User: The target is a Chloroflexota protein containing a transcription regulator PadR N-terminal domain.

Target sequence: MAWLAAGGPSYMNPFVGLVLSKGGGLLPLYVLHLLWRKPRFGNDIMRELEQRSNGTWASNPGAIYPLLRLLERNGLLRGEWEDADRRTRRIYHLTEQGRQEYLQLKEMMKPGLEEALGVLRELYDELYEKA

Starting minibinder: MSLSLIIQLKLLVEVFRLLTAFLKKEGVPDFKKVKKKIKKKFIRGMKRVLKRFGEDPDDAEDIFDEFLKEDDDDQ

Structure prediction before any mutation:
């Protein structure tokens, strides 16, 4: 909440702030990345996340559809039923706003990812340092 | 704090959470001691980020603890 108020739409993307309110944004970023690549059904998104995280993101299995609804409500995604009458599968498209948000979020997170990699490198070197 | 600073600090906390959750799942010996050691390294990283933005690096541990507490899932 505070970072939404600090950023504002004219300088910072309020939807980026909303997406990052919980957990630092890696899951939202990767969901946007998958949709930046191509439109996807919700079950395809879940399958990719499971495969890519080697099960780590599966520790929060109920988070993906609420996240997709949140992103859609904020205009970053557009969902469509494959068959409007049966509502069997919903395909998600990244909107133009969602594309711009993805690119901005990716750039804002890059220095933080680089710092995290540095911390991990330091830890690895300490643990596996040659005697 | 600027949005860029908040994002970088939260990302460090998220990576810490993911790493320690993985290590706990793998059953590493003396996990509590290992977790404390990892925390010190991540706090050092947060101090570097705070310094780069002109903030007080001594705030790092309090910020780390506050961000870790904000998530419902990070028990």
């Amino acid at each position: 909440m505070a970072w939404l108020a600090a950023g504002g739409p004219s300088y910072m993307n309020p939807f980026v702030g909303l997406v990052l309110s919980k957990g630092g944004g890696l899951l939202p970023l990767y969901v946007l990345h998958l949709l930046w690549r191509k439109p996807r059904f919700g079950n395809d998104i879940m399958r990719e996340l499971e495969q890519r995280s080697n099960g780590t993101w599966a520790s929060n299995p109920g988070a993906i559809y609420p996240l997709l609804r949140l992103l859609e409500r904020n205009g970053l995604l557009r969902g469509e039923w494959e068959d409007a009458d049966r509502r069997t599968r919903r395909i998600y498209h990244l909107t133009e706003q969602g594309r711009q948000e993805y690119l901005q979020l990716k750039e804002m997170m890059k220095p933080g990812l680089e710092e995290a990699l540095g911390v991990l490198r330091e830890l690895y070197d300490e643990l596996y340092e040659k005697a | 704090m600027s949005l860029s600073l908040i994002i970088q600090l939260k990302l460090l906390v998220e990576v810490f959470r993911l790493l320690t959750a993985f290590l706990k799942k793998e059953g590493v010996p003396d996990f509590k001691k290992v977790k404390k050691k990892i925390k010190k390294k991540f706090i050092r990283g947060m101090k570097r980020v705070l310094k780069r933005f002109g903030e007080d690096p001594d705030d790092a541990e309090d910020i780390f603890d506050e961000f870790l507490k904000e998530d419902d899932d990070d028990q």

Expert: All structures and binding outcomes here are computed predictions, not assay results.

User: The starting binder is our template. Where does its Leu11Val, Glu14Asp, Asp62Ala, Asp71Ile mutant stand against it?

Expert: Ahead in predicted binding, so it becomes the template. Ile71 lies against target Gly23 and Gly24, where aspartate only grazed Gly23, and a nonpolar group may suit that glycine loop. Binder Leu18 and Asp74 gain contacts with target Trp57 and Lys22, respectively. The shorter Val11 loses target Leu26, Asp14 keeps a hydrogen bond to that residue's backbone but not Gly25's, and position 62 stays off the interface. No substitution can be credited alone.

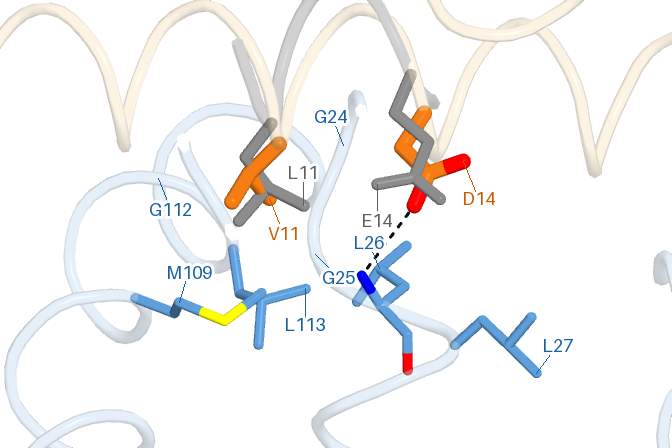
Leu11Val and Glu14Asp near target Gly24, Leu26 and Met109, with old side chains gray, new ones orange and target residues blue. Here and below, any dashes link polar atoms that lie close in one sampled model; the text goes by what most predictions agree on, which may be fewer bonds.

User: True or false: Leu19Phe, Lys41Ala and Asp74Asn change binding very little.

Expert: False; predicted binding improves, and this mutant becomes the template. Phe19 rests on target Leu120, which leucine hardly reached. Ala41 trades a salt bridge with target Glu126 for contact with Leu123, while Asn74 stays against target Lys22. Fuller hydrophobic packing may explain the gain.

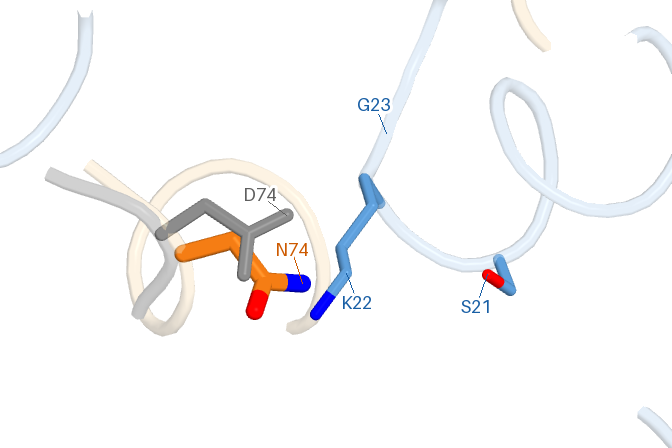
Asp74Asn near target Ser21, Lys22 and Gly23.

User: Suppose someone swaps in Ile7Thr, Val11Ile, Val15Gln and Arg17Lys. Is that an upgrade?

Expert: No, a large predicted downgrade, with no reliable bound structure. In the template, Ile7, Val11 and Val15 cover the target helix from Met108 to Ala116, while Arg17 is peripheral. Polar threonine and glutamine may suit that largely nonpolar surface poorly.

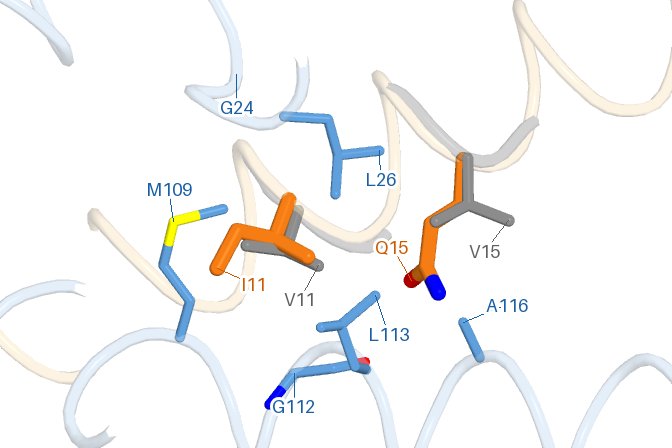
Val11Ile and Val15Gln laid onto the template's pose, near target Gly112, Leu113 and Ala116.

User: Where does the Ile7Val, Asp14Ala, Phe31Tyr, Ile38Val mutant stand?

Expert: Level in predicted binding, so the template stays. Ala14 loses the hydrogen bond to target Leu26 and Val38 withdraws from target Leu123, while Val7 adds target Leu20. Position 31 remains off the interface. That hydrogen bond appears dispensable here.

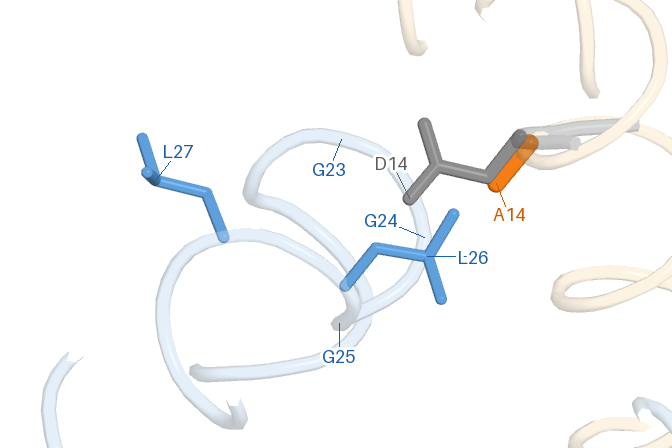
Asp14Ala near target Gly24, Gly25 and Leu26.

User: True or false: Leu3Glu, Ser4Lys, Val11Thr and Lys40Arg make little difference.

Expert: True, as modelled. Glu3 gives up leucine's packing against target Met12, Val16 and Met108. Thr11, shaped like valine, keeps target Gly112 and Leu113 but loses Met109. Positions 4 and 40 make no lasting contact. The contacts leave it unclear why the losses cost so little.

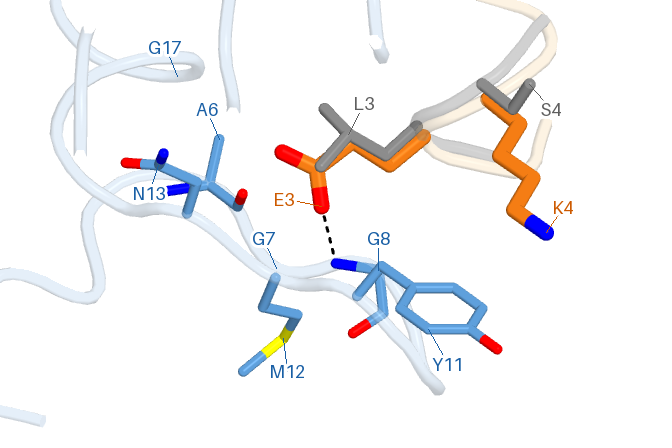
Leu3Glu and Ser4Lys near target Met12 and Asn13.

User: Would Ile7Val, Asp14Glu, Ile63Leu and Glu66Lys be an upgrade?

Expert: No, the prediction is more of a wash. Glu14 regains the hydrogen bond to target Gly25's backbone and Val7 adds target Leu20, without evident benefit. Positions 63 and 66 lie outside the interface.

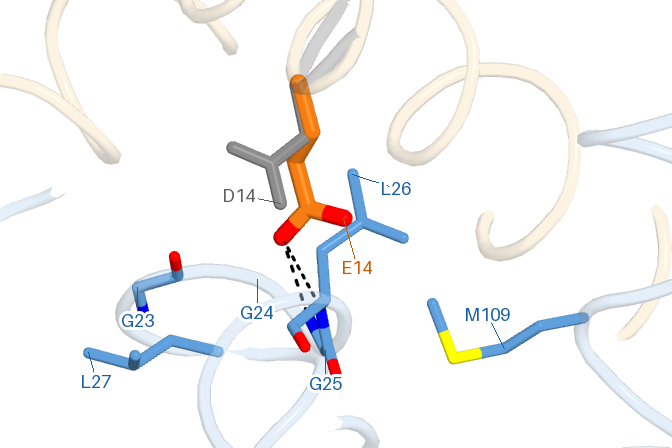
Asp14Glu near target Gly24, Gly25 and Leu26.

User: Where do Leu12Asp, Leu18Glu and Glu26Tyr leave the binder?

Expert: Far behind the template in predicted binding. Leu12 packed against target Glu115 and Ala116; aspartate bonds to Ala116's backbone but brings like charge beside Glu115. Glu18 hydrogen-bonds to target Thr56 and Trp57 but loses Leu26, and Tyr26 drops the bond to target Asn54. The new bonds probably cannot repay placing charges where leucines packed.

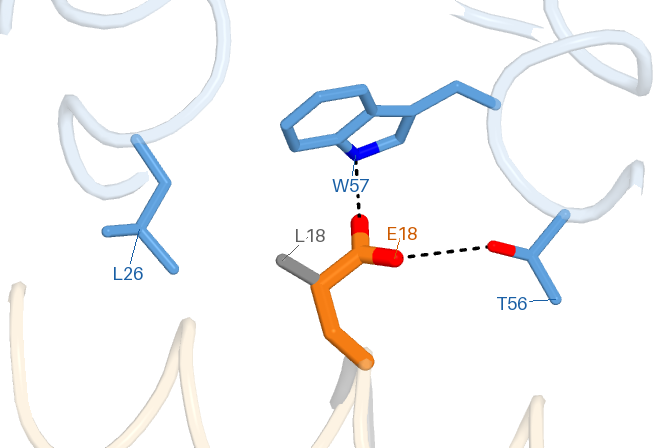
Leu18Glu near target Leu26, Thr56 and Trp57.

User: True or false: Leu5Ala, Ile7Val and Lys40Arg hardly alter binding.

Expert: True, by prediction. Valine keeps isoleucine's hydrophobic contacts with target Met108 and Met109, and positions 5 and 40 have no stable partner before or after.

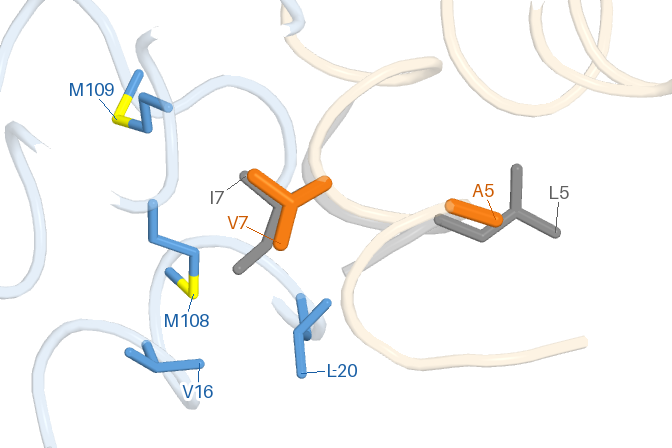
Ile7Val and Leu5Ala, with target Leu20, Met108 and Met109.

User: Suppose Gln8Val, Lys25Asp and Ile38Met go in. An upgrade?

Expert: No, a predicted downgrade. Val8 still meets target Pro111 and Gly112, and Met38 still meets target Leu123. Asp25 touches target Asn54 but loses lysine's hydrogen bond to its backbone. That is a plausible cause, though not an isolated one.

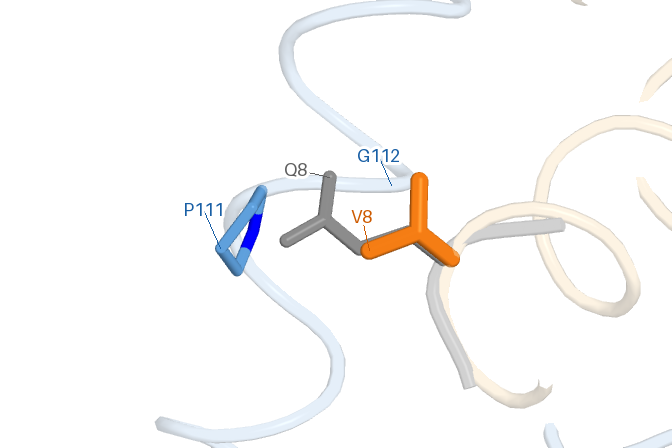
Gln8Val near target Pro111 and Gly112.

User: How does the Leu3Val, Phe19Tyr, Arg44Ile, Gly45Asp mutant compare?

Expert: Level with the template, as computed. Tyr19 keeps an aromatic ring on target Leu120, Val3 loosens its packing, and Ile44 loses only glancing contacts. Asp45 meets target Val119 but sits near Glu115, which loses its salt bridge to binder Arg48. The added packing may offset the repulsion.

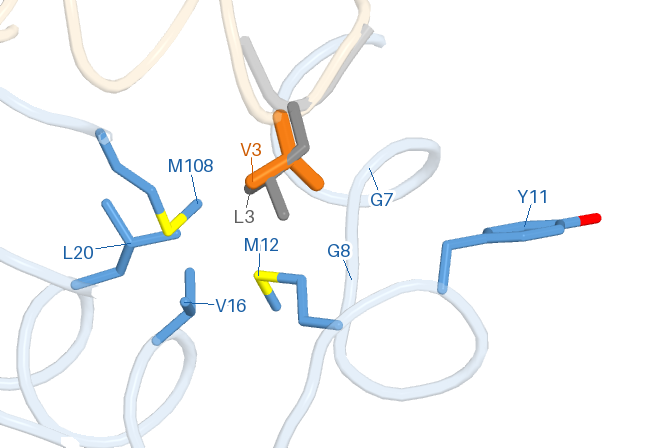
Leu3Val near target Met12, Val16 and Met108.

User: True or false: Ile6Met, Phe22His, Ile71Leu and Gln75Thr change binding very little.

Expert: True in the predictions. Leu71 preserves the contact with target Gly23. The other positions only skimmed the target, and Met6 now settles against target Leu20 without apparent gain.

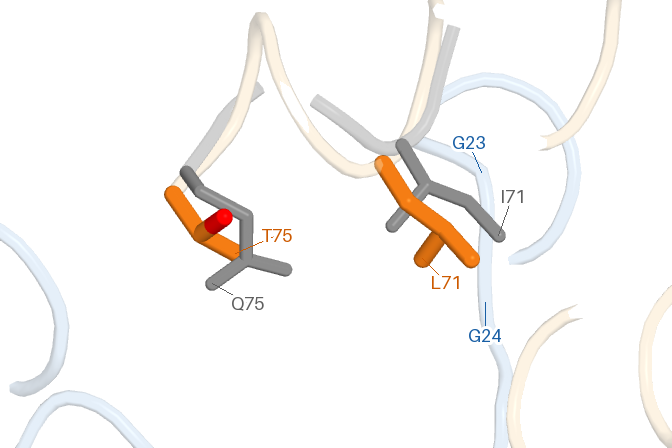
Ile71Leu and Gln75Thr, with target Gly23 and Gly24.

User: Would swapping in Leu5Ala, Met46Phe and Phe53His be an upgrade?

Expert: No, a wash is expected. None of these positions steadily touches the target with either side chain, which probably explains it.

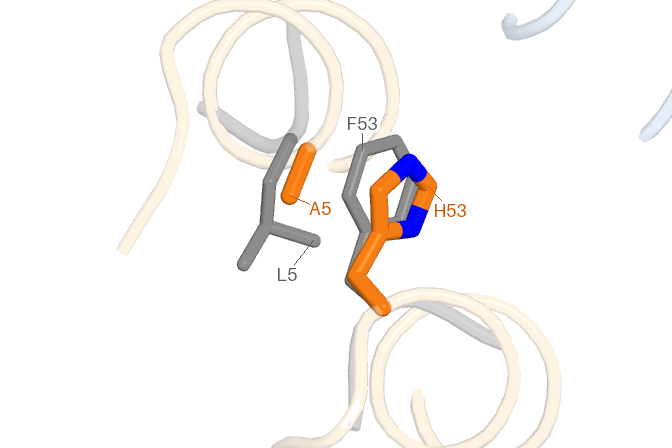
Leu5Ala and Phe53His, with no target residue close enough to draw.

User: Where does the Asp14Phe, Arg44Lys, Val49Asn mutant stand?

Expert: Far behind in modelled binding. Phe14 reaches target Trp57 but loses Gly24 and the backbone bond to Leu26, and binder Ile71 leaves target Gly23. Asn49 still meets target Glu115, while Lys44 makes no lasting contact. Since alanine is tolerated at 14, bulk against the loop is a likelier culprit than the missing bond, though Asn49 may contribute.

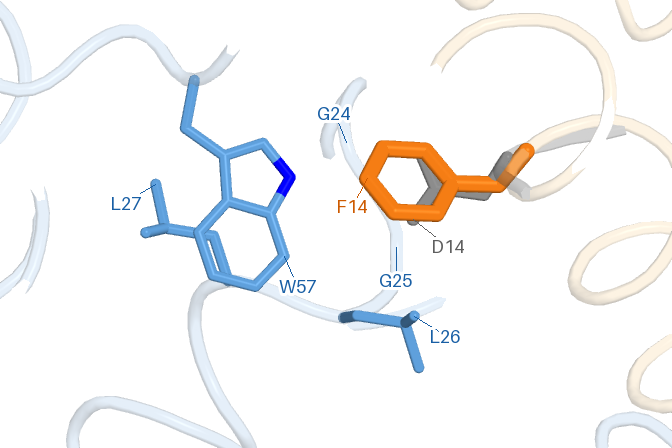
Asp14Phe near target Gly24, Leu26 and Trp57.

User: True or false: Lys25Glu, Arg48Lys and Ile71Phe matter little.

Expert: False; predicted binding deteriorates. Glu25 loses the backbone bond to target Asn54, Lys48 bridges to target Glu122 but no longer Glu115, and Phe71 adds target Gly24. An earlier mutant loses that salt bridge harmlessly, so suspicion falls more on another acid at 25.

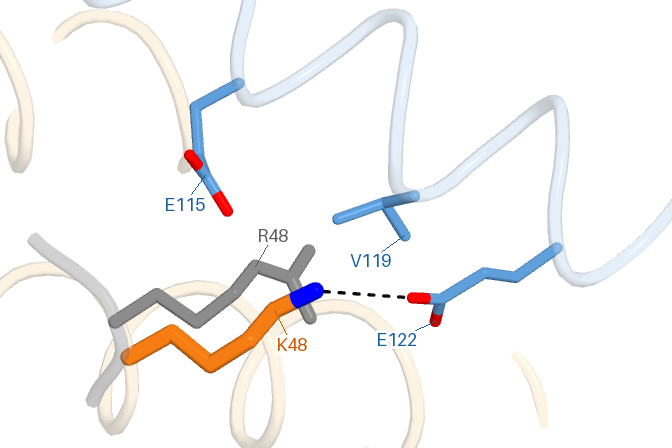
Arg48Lys near target Glu115, Val119 and Glu122.

User: Suppose the substitutions are Val11Tyr, Leu12Tyr, Val15Leu and Phe42Leu. An upgrade?

Expert: No, a steep predicted downgrade, and the binder cannot be placed with confidence. Template positions 11, 12 and 15 fit around target Gly112 and Ala116, so larger side chains may force the helices apart. Leu42 also removes the ring that covered target Val119 and Leu120.

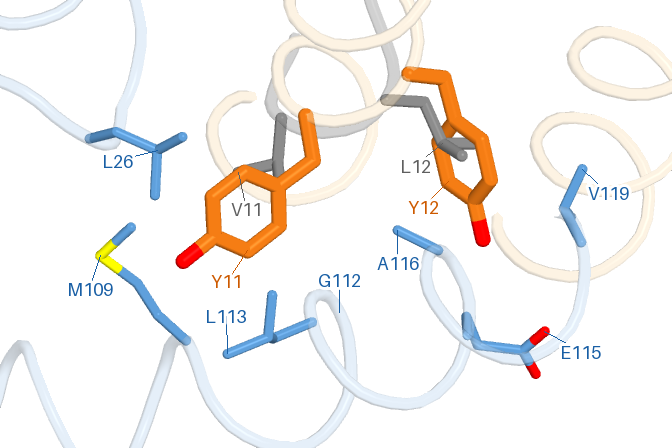
Val11Tyr and Leu12Tyr near target Gly112, Glu115 and Ala116.

User: Where do Ile7Phe, Ala21Val and Lys37Ser put the binder?

Expert: Level with the template in computed binding. Phe7 keeps target Met108 and Met109 and adds Trp3, Ser21 and Leu105, but binder Leu3 and Lys10 lose contacts, perhaps cancelling the gain. Val21 stays on target Thr56, and Ser37 loses only a faint contact.

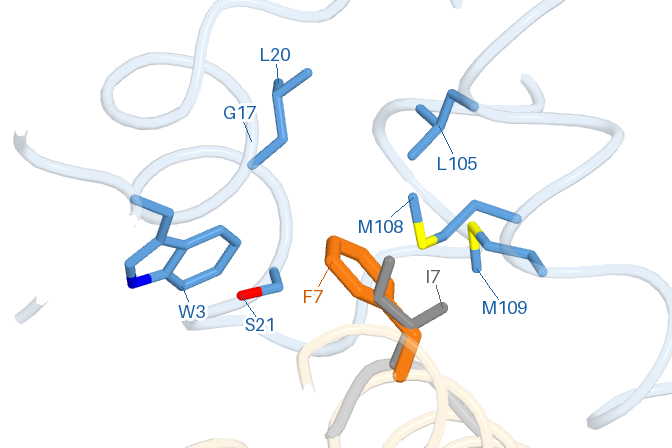
Ile7Phe near target Trp3, Met108 and Met109.

User: True or false: Val15Phe, Glu70Leu and Asn74Gln leave binding much the same.

Expert: False; binding is predicted to weaken. Phe15 adds target Leu120, Leu70 reaches target Met1, and Gln74 bonds to target Lys22's backbone. However, binder Asp14 loses its bond to target Leu26, binder Leu18 leaves that residue, and binder Lys10 switches backbone partners. The large ring may shift the first helix.

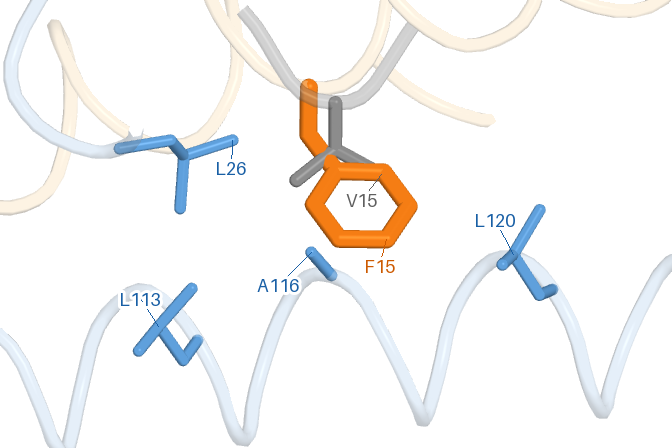
Val15Phe near target Ala116 and Leu120.

User: Which design is best overall, and what does this target want?

Expert: The best carries Leu11Val, Glu14Asp, Leu19Phe, Lys41Ala, Asp62Ala, Asp71Ile and Asp74Asn, and is predicted to bind far better than the start.

Its sequence: MSLSLIIQLKVLVDVFRLFTAFLKKEGVPDFKKVKKKIKKAFIRGMKRVLKRFGEDPDDAEAIFDEFLKEIDDNQ

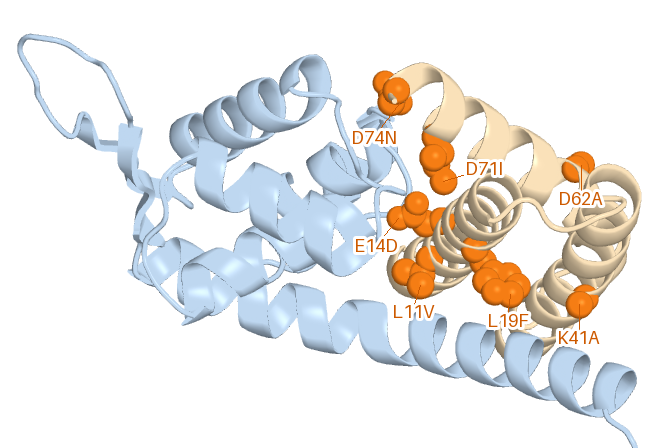
The final complex, with the target pale blue, the binder pale orange and side chains that differ from the start as orange spheres.

The predictions favor a mostly hydrophobic face on the binder's first helix: a nonpolar residue at 7 against target Met108 and Met109, compact residues at 11 and 15 opposite target Gly112 and Ala116, leucines at 12 and 18, and an aromatic ring at 19 on target Leu120. Position 14 accepts aspartate, glutamate or alanine beside the target's glycine loop, and lysine at 25 suits target Asn54's backbone.

On the second helix, they favor nonpolar residues at 38, 41 and 42 over target Val119, Leu120 and Leu123, with binder Arg48 and Arg52 pairing with nearby target glutamates. On the third, isoleucine or leucine at 71 covers target Gly23.

They disfavor enlarging binder Val15, aromatic bulk at 11, 12 or 14, and acids at 12, 18 or 25. Because the substitutions come in groups, each of these preferences remains an inference.